# Exploring a minibinder for methylglyoxal synthase

The target is bacterial methylglyoxal synthase.

Target sequence: MGKTVKMSSKKRIALIAHDRMKKDLAEWVLFNKGTLSKHELFATGTTGAMIEEITGLKVTKFKSGPLGGDQQIGAKIAEGEIDILIFFWDPLEPLAHDVDIKALIRLATVYNIPVAINRSTADFLISSPLMHGEYEKIQPDYETQLSRRIQQVISESE

Starting binder: SDEEYKKYTSKKFQKRLKKVFYQILEEGVQAGAIYALIKKIAGNNKLLFEVAKNQLIKAYEKYLSR

Predicted structure:
Amino acid sequence: MGKTVKMSSKKRIALIAHDRMKKDLAEWVLFNKGTLSKHELFATGTTGAMIEEITGLKVTKFKSGPLGGDQQIGAKIAEGEIDILIFFWDPLEPLAHDVDIKALIRLATVYNIPVAINRSTADFLISSPLMHGEYEKIQPDYETQLSRRIQQVISESE
Amino acid sequence: SDEEYKKYTSKKFQKRLKKVFYQILEEGVQAGAIYALIKKIAGNNKLLFEVAKNQLIKAYEKYLSR
């Protein structure tokens, strides 16, 4: 079925925003600084820099990888290194970006991490008592099916 | 091993990898997640990791240009 994965009491929180939503995200972090200061914050370099400047909180910035910095967020989620995803996306952003949004939300679903895509959901999420203790989540086994397809190509004799 | 080296460096193998990565991207799986799976599957096999990573990059570039 699925497997149990433990989140520690100190959460690892990825903070992502489209360009026009970055200030709103930073202001949300400032408003919730009391809670967020107890957790480890991750963001891209630009978003992380803005959050650090506005809030004074330390933000670990994703390094560039061969697929780009924004894809490093997905890699960290898949590696079990992100517990919570806060993604203030811009619904008025050009259509080419809709695919990236859907892919990231799908990934959060695959790994069963809490995700907020707007301020209201983030407010409900950050207010949860679950922010302050260990949490055991059930991680569905979607990864096995995907791995099997890749492994079939790799293990094919010829 | 020598068999693995011949296999992983063959054009046939690399095309099949690129194809499966492209299909997975078309299904809406994030490229970074595929990258993380490649790391897990390859483990300590550096040749496999580099070959698979390069094919993912090519598939992703094709996906973005569609």

None of these binders has been made or tested; all structures and binding effects are computed predictions.

## 1. Gln30Phe

Binder loop residue Gln30 hydrogen-bonds to target Gln71 and touches target Ala103 and Leu107. What does phenylalanine do here?

Prediction: The mutation is harmless but brings no gain, so the starting design remains the current lead. The ring additionally reaches target Gly74, Val99 and Leu104 but gives up the hydrogen bond, and these effects may cancel.

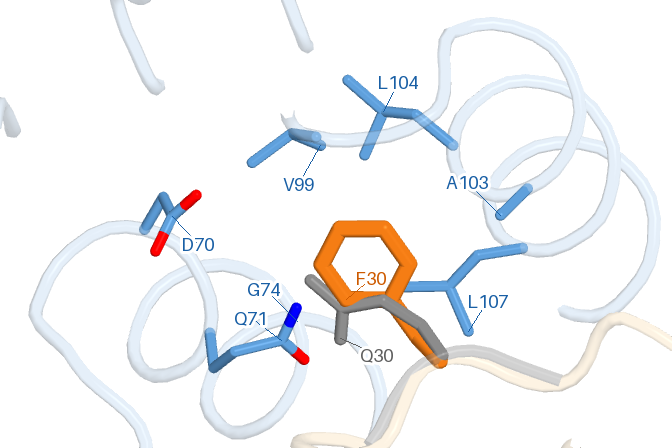
Gln30Phe, with the old side chain gray, the new one orange, and target residues, including Gln71, Ala103 and Leu107, blue. Dashes in these pictures mark polar contacts in a single prediction; the description keeps to bonds found in a majority of the models.

## 2. Lys12Asn

Lys12, in binder helix 2, forms a salt bridge with target Glu158. How does neutral asparagine compare?

Prediction: It ranks about the same and is not kept. Asn12 hydrogen-bonds to Glu158, while binder Arg16 takes up a salt bridge there, possibly compensating.

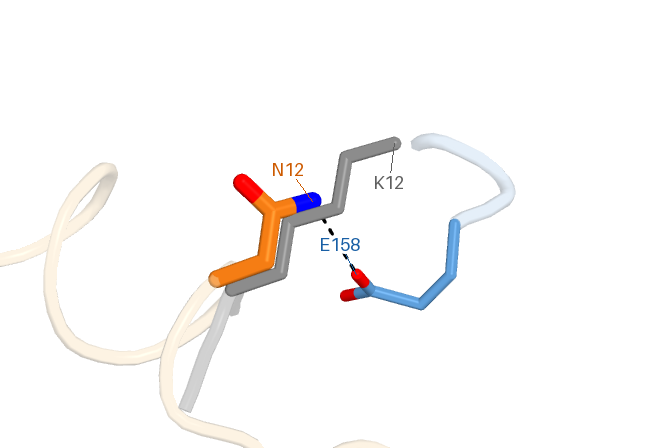
Lys12Asn beside target Glu158.

## 3. Gln30Asn

What if the binder's Gln30, which meets target Gln71, Ala103 and Leu107, keeps its amide but becomes one carbon shorter?

Prediction: The variant ranks far better and becomes the current lead. Asn30 retains the Gln71 hydrogen bond and both nonpolar neighbors. Binder Tyr60 gains a hydrogen bond to target Asp100, and binder Arg16 a salt bridge to target Glu158. The shorter amide may let the loop seat more comfortably.

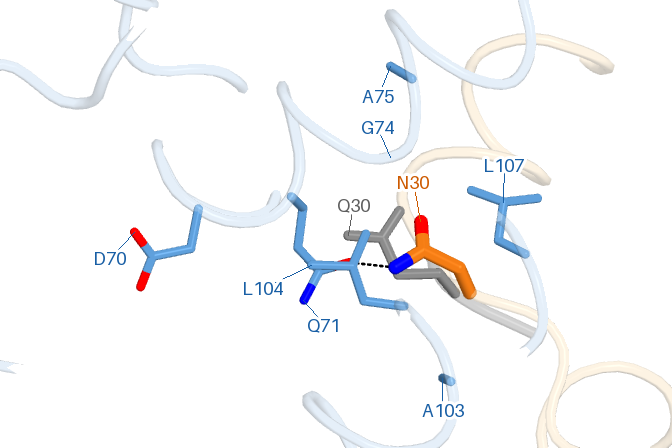
Gln30Asn among target Gln71, Ala103 and Leu107.

## 4. Leu48Pro

Leu48, in binder helix 4, rests against target Ile154. What follows when it becomes proline?

Prediction: A large loss is expected. Pro48 has no stable contact with the target, and binder Ile24 parts from target Ile150. Proline lacks leucine's reach and a backbone amide hydrogen, so it may also distort the helix.

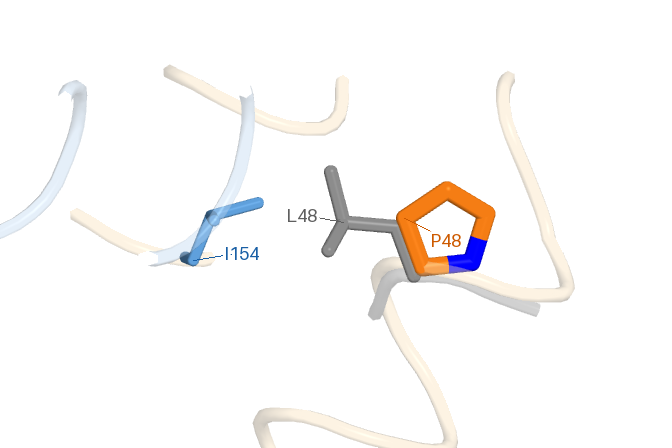
Leu48Pro with target Ile154.

## 5. Lys39Val

Lys39, in binder helix 3, pairs its charge with target Glu79. How does valine fare instead?

Prediction: It ranks worse than the current lead. Short, uncharged Val39 makes no lasting target contact, so the missing salt bridge is the likely cost.

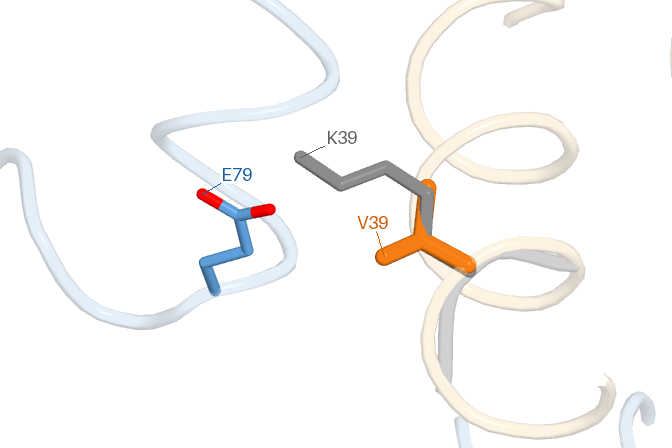
Lys39Val with target Glu79.

## 6. Asn30Asp

Binder Asn30 hydrogen-bonds to target Gln71 and lies against target Ala103 and Leu107. What happens with aspartate, similar in shape but negatively charged?

Prediction: The mutation is expected to weaken binding greatly. Asp30 keeps only the Leu107 contact, and binder Tyr60 loses its bond to target Asp100. A carboxylate cannot donate a hydrogen bond and is probably costly to shield from water here.

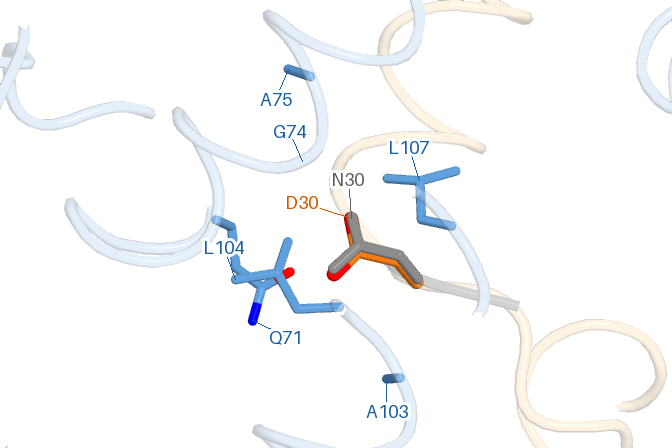
Asn30Asp near target Gln71, Ala103 and Leu107.

## 7. Ile41His

Ile41, in binder helix 3, touches target Ile150 and Gln151. What difference does histidine make?

Prediction: The ranking hardly moves, and isoleucine stays. His41 hydrogen-bonds to the side chain and backbone of target Ser147 and contacts target Gln151 and Ile154. These additions may be offset by lost contacts with Ile150, and by binder Lys7 and Phe13 losing theirs with Ile154.

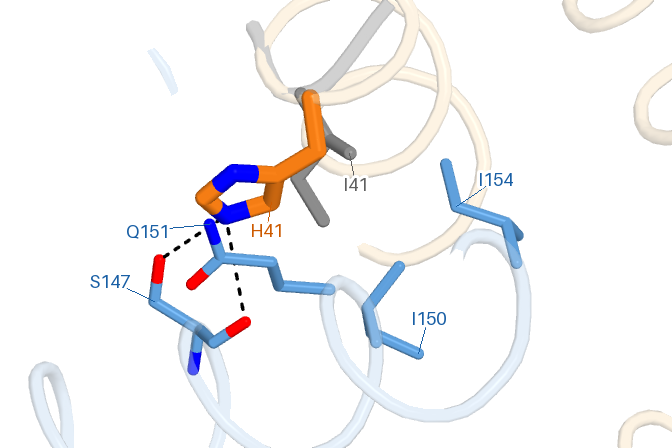
Ile41His among target Ser147, Ile150, Gln151 and Ile154.

## 8. Ile41Thr

And if smaller, polar threonine replaces binder Ile41 against target Ile150 and Gln151?

Prediction: This is a predicted loss. Thr41 touches only Gln151. It seems to surrender the nonpolar contact with Ile150 without making histidine's compensating hydrogen bonds.

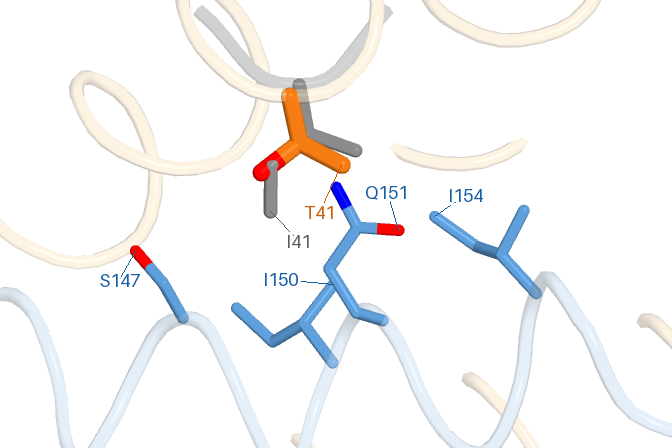
Ile41Thr with target Ser147, Ile150, Gln151 and Ile154.

## 9. Gly32Glu

Gly32, early in binder helix 3, hydrogen-bonds through its backbone to target Gln71. What does adding a glutamate side chain do?

Prediction: The variant ranks far worse. Glu32 contacts target Leu67, Gln71 and Ala75 and bonds to the Leu67 backbone, but binder Asn30 loses target Ala103 and binder Ala36 loses Ala75. The added bulk probably wedges apart closely fitting surfaces.

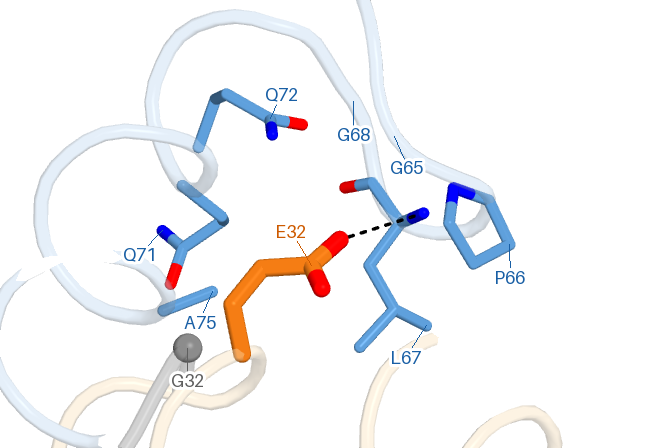
Gly32Glu beside target Leu67, Gln71 and Ala75.

## 10. Leu17Ile

Leu17, in binder helix 2, leans on target Val153. Does switching to its isomer matter?

Prediction: The swap is predicted to be harmless, though it is not carried forward. Ile17 still meets Val153, suggesting that either branching pattern supplies enough nonpolar bulk.

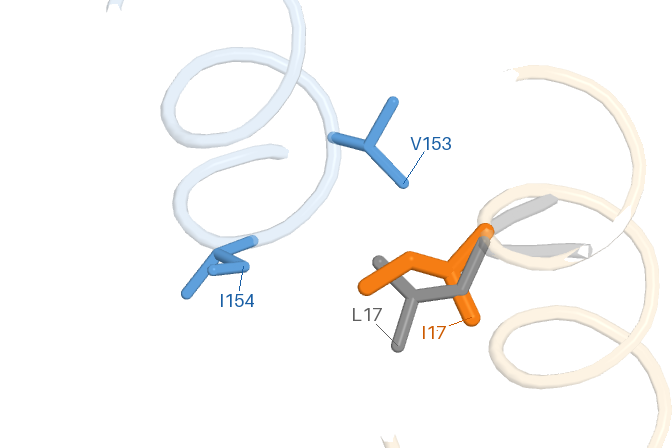
Leu17Ile with target Val153 and Ile154.

## 11. Ala33Trp

Ala33, in binder helix 3, contacts target Leu107. What comes of exchanging its methyl group for tryptophan's large side chain?

Prediction: A large predicted gain makes this variant, which also carries Asn30, the current lead. Trp33 nestles among target Leu107, Val110, Tyr111 and Leu146 and hydrogen-bonds to Tyr111. It appears to fill a mostly hydrophobic hollow, outweighing a few contacts lost by its binder neighbors.

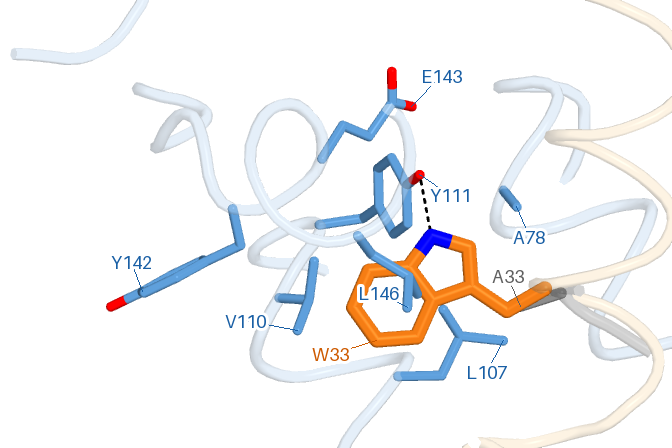
Ala33Trp among target Leu107, Val110, Tyr111 and Leu146.

## 12. Phe13Tyr

Phe13, in binder helix 2, sits against target Ile154. What is the effect of giving its ring a hydroxyl?

Prediction: The mutation is predicted to be harmful. Tyr13 keeps the contact and adds a hydrogen bond to the Ile154 backbone, but binder Phe21 and Ile24 both lose target Ile150. Accommodating the hydroxyl may shift the helix away from that nonpolar surface.

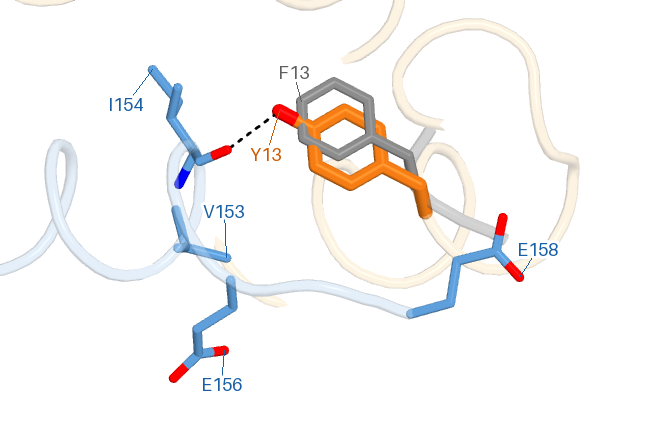
Phe13Tyr near target Val153, Ile154, Glu156 and Glu158.

## 13. Leu17Ala

Binder Leu17 contacts target Val153. How does the design respond when it is trimmed to alanine?

Prediction: Modelled binding weakens sharply. Ala17 only grazes Val153, and binder Ile24 separates from target Ile150. Since isoleucine is tolerated, this position seems to depend more on hydrophobic volume than on exact shape.

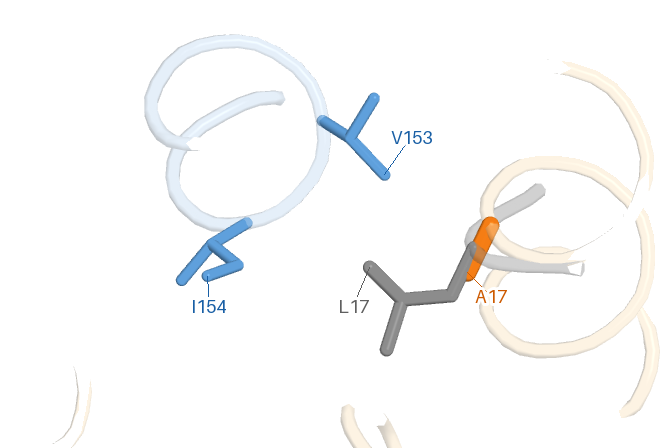
Leu17Ala beside target Val153 and Ile154.

## 14. Gly32Asn

In the current lead, binder Gly32 just brushes target Gln71, Gly74 and Ala75. How does uncharged asparagine do there?

Prediction: It ranks far worse. Asn32 contacts target Leu67, Gln71 and Ala75 and bonds to the Gln71 backbone, while binder Ala31 loses its packing against Gln71 and binder Ile57 leaves target Pro66 and Leu67. Together with the glutamate result, this points to crowding more than charge.

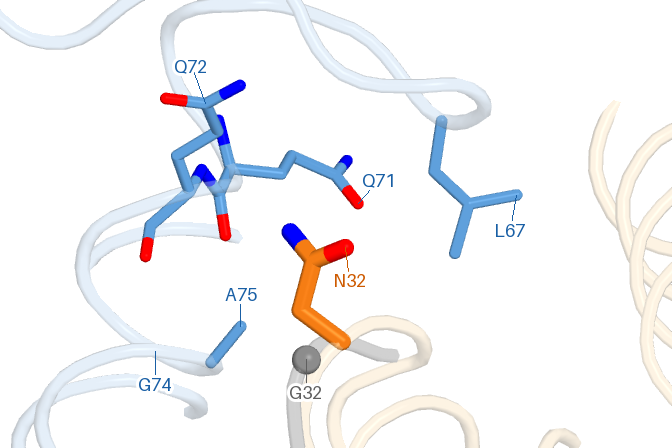
Gly32Asn among target Leu67, Gln71, Gly74 and Ala75.

## 15. Ile24Val

Ile24, in binder helix 2, spans target Leu146, Arg149 and Ile150. What does valine, one carbon smaller, change?

Prediction: It is expected to weaken binding. Val24 reaches only Leu146, so isoleucine's extra carbon likely lets it bridge successive turns of the target helix.

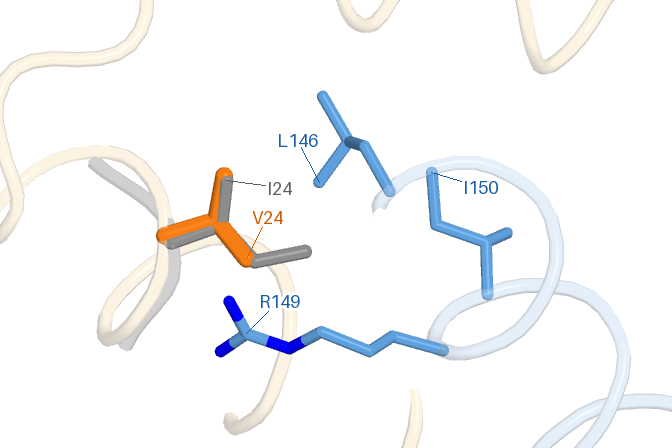
Ile24Val with target Leu146, Arg149 and Ile150.

## 16. Asn30Asp alongside Trp33

Binder Asn30 still bonds to target Gln71 and touches target Ala103 and Leu107. How does aspartate fare now that the binder carries Trp33?

Prediction: The computed loss is again large. Asp30 retains only Leu107. The same pattern in both backgrounds suggests that the site itself disfavors a negative charge.

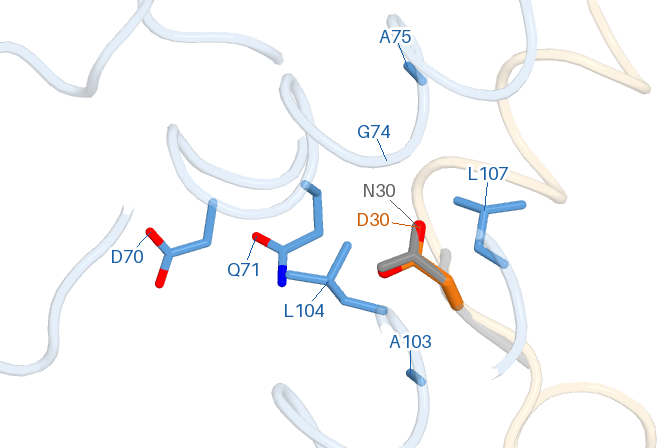
Asn30Asp with target Gln71, Ala103 and Leu107.

## Which design ranks best overall?

The best design carries Gln30Asn and Ala33Trp. It ranks far better than the start, and its interface is predicted with confidence.

Final binder: SDEEYKKYTSKKFQKRLKKVFYQILEEGVNAGWIYALIKKIAGNNKLLFEVAKNQLIKAYEKYLSR

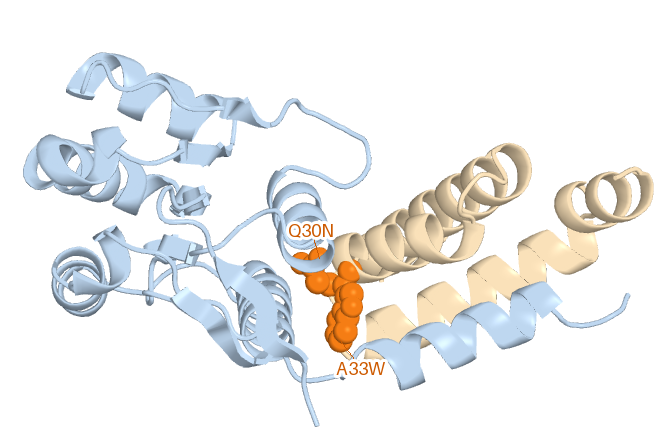
The whole final complex, with the target pale blue, the binder pale orange, and the Gln30Asn and Ala33Trp side chains as orange spheres.

## What does this target want from a binder?

The predictions favor a precise fit where the binder's loop enters helix 3: a short neutral amide at position 30 facing target Gln71, glycine at 32 where the surfaces come close, and tryptophan at 33 among target Leu107, Val110, Tyr111 and Leu146.

They also favor substantial nonpolar side chains along the target helix from Leu146 to Ile154, supplied by binder Phe13, Leu17, Ile24, Ile41 and Leu48. Isoleucine can serve at binder position 17, and hydrogen-bonding histidine at 41. Binder Lys39 appears worth keeping opposite target Glu79, whereas the charge on binder Lys12 looks dispensable.

In the binder, the models disfavor aspartate at 30, added bulk at 32, proline at 48, a ring hydroxyl at 13, and smaller side chains at 17, 24 and 41. A new hydrogen bond alone is a poor guide, since several variants gain one, disturb contacts elsewhere and rank worse.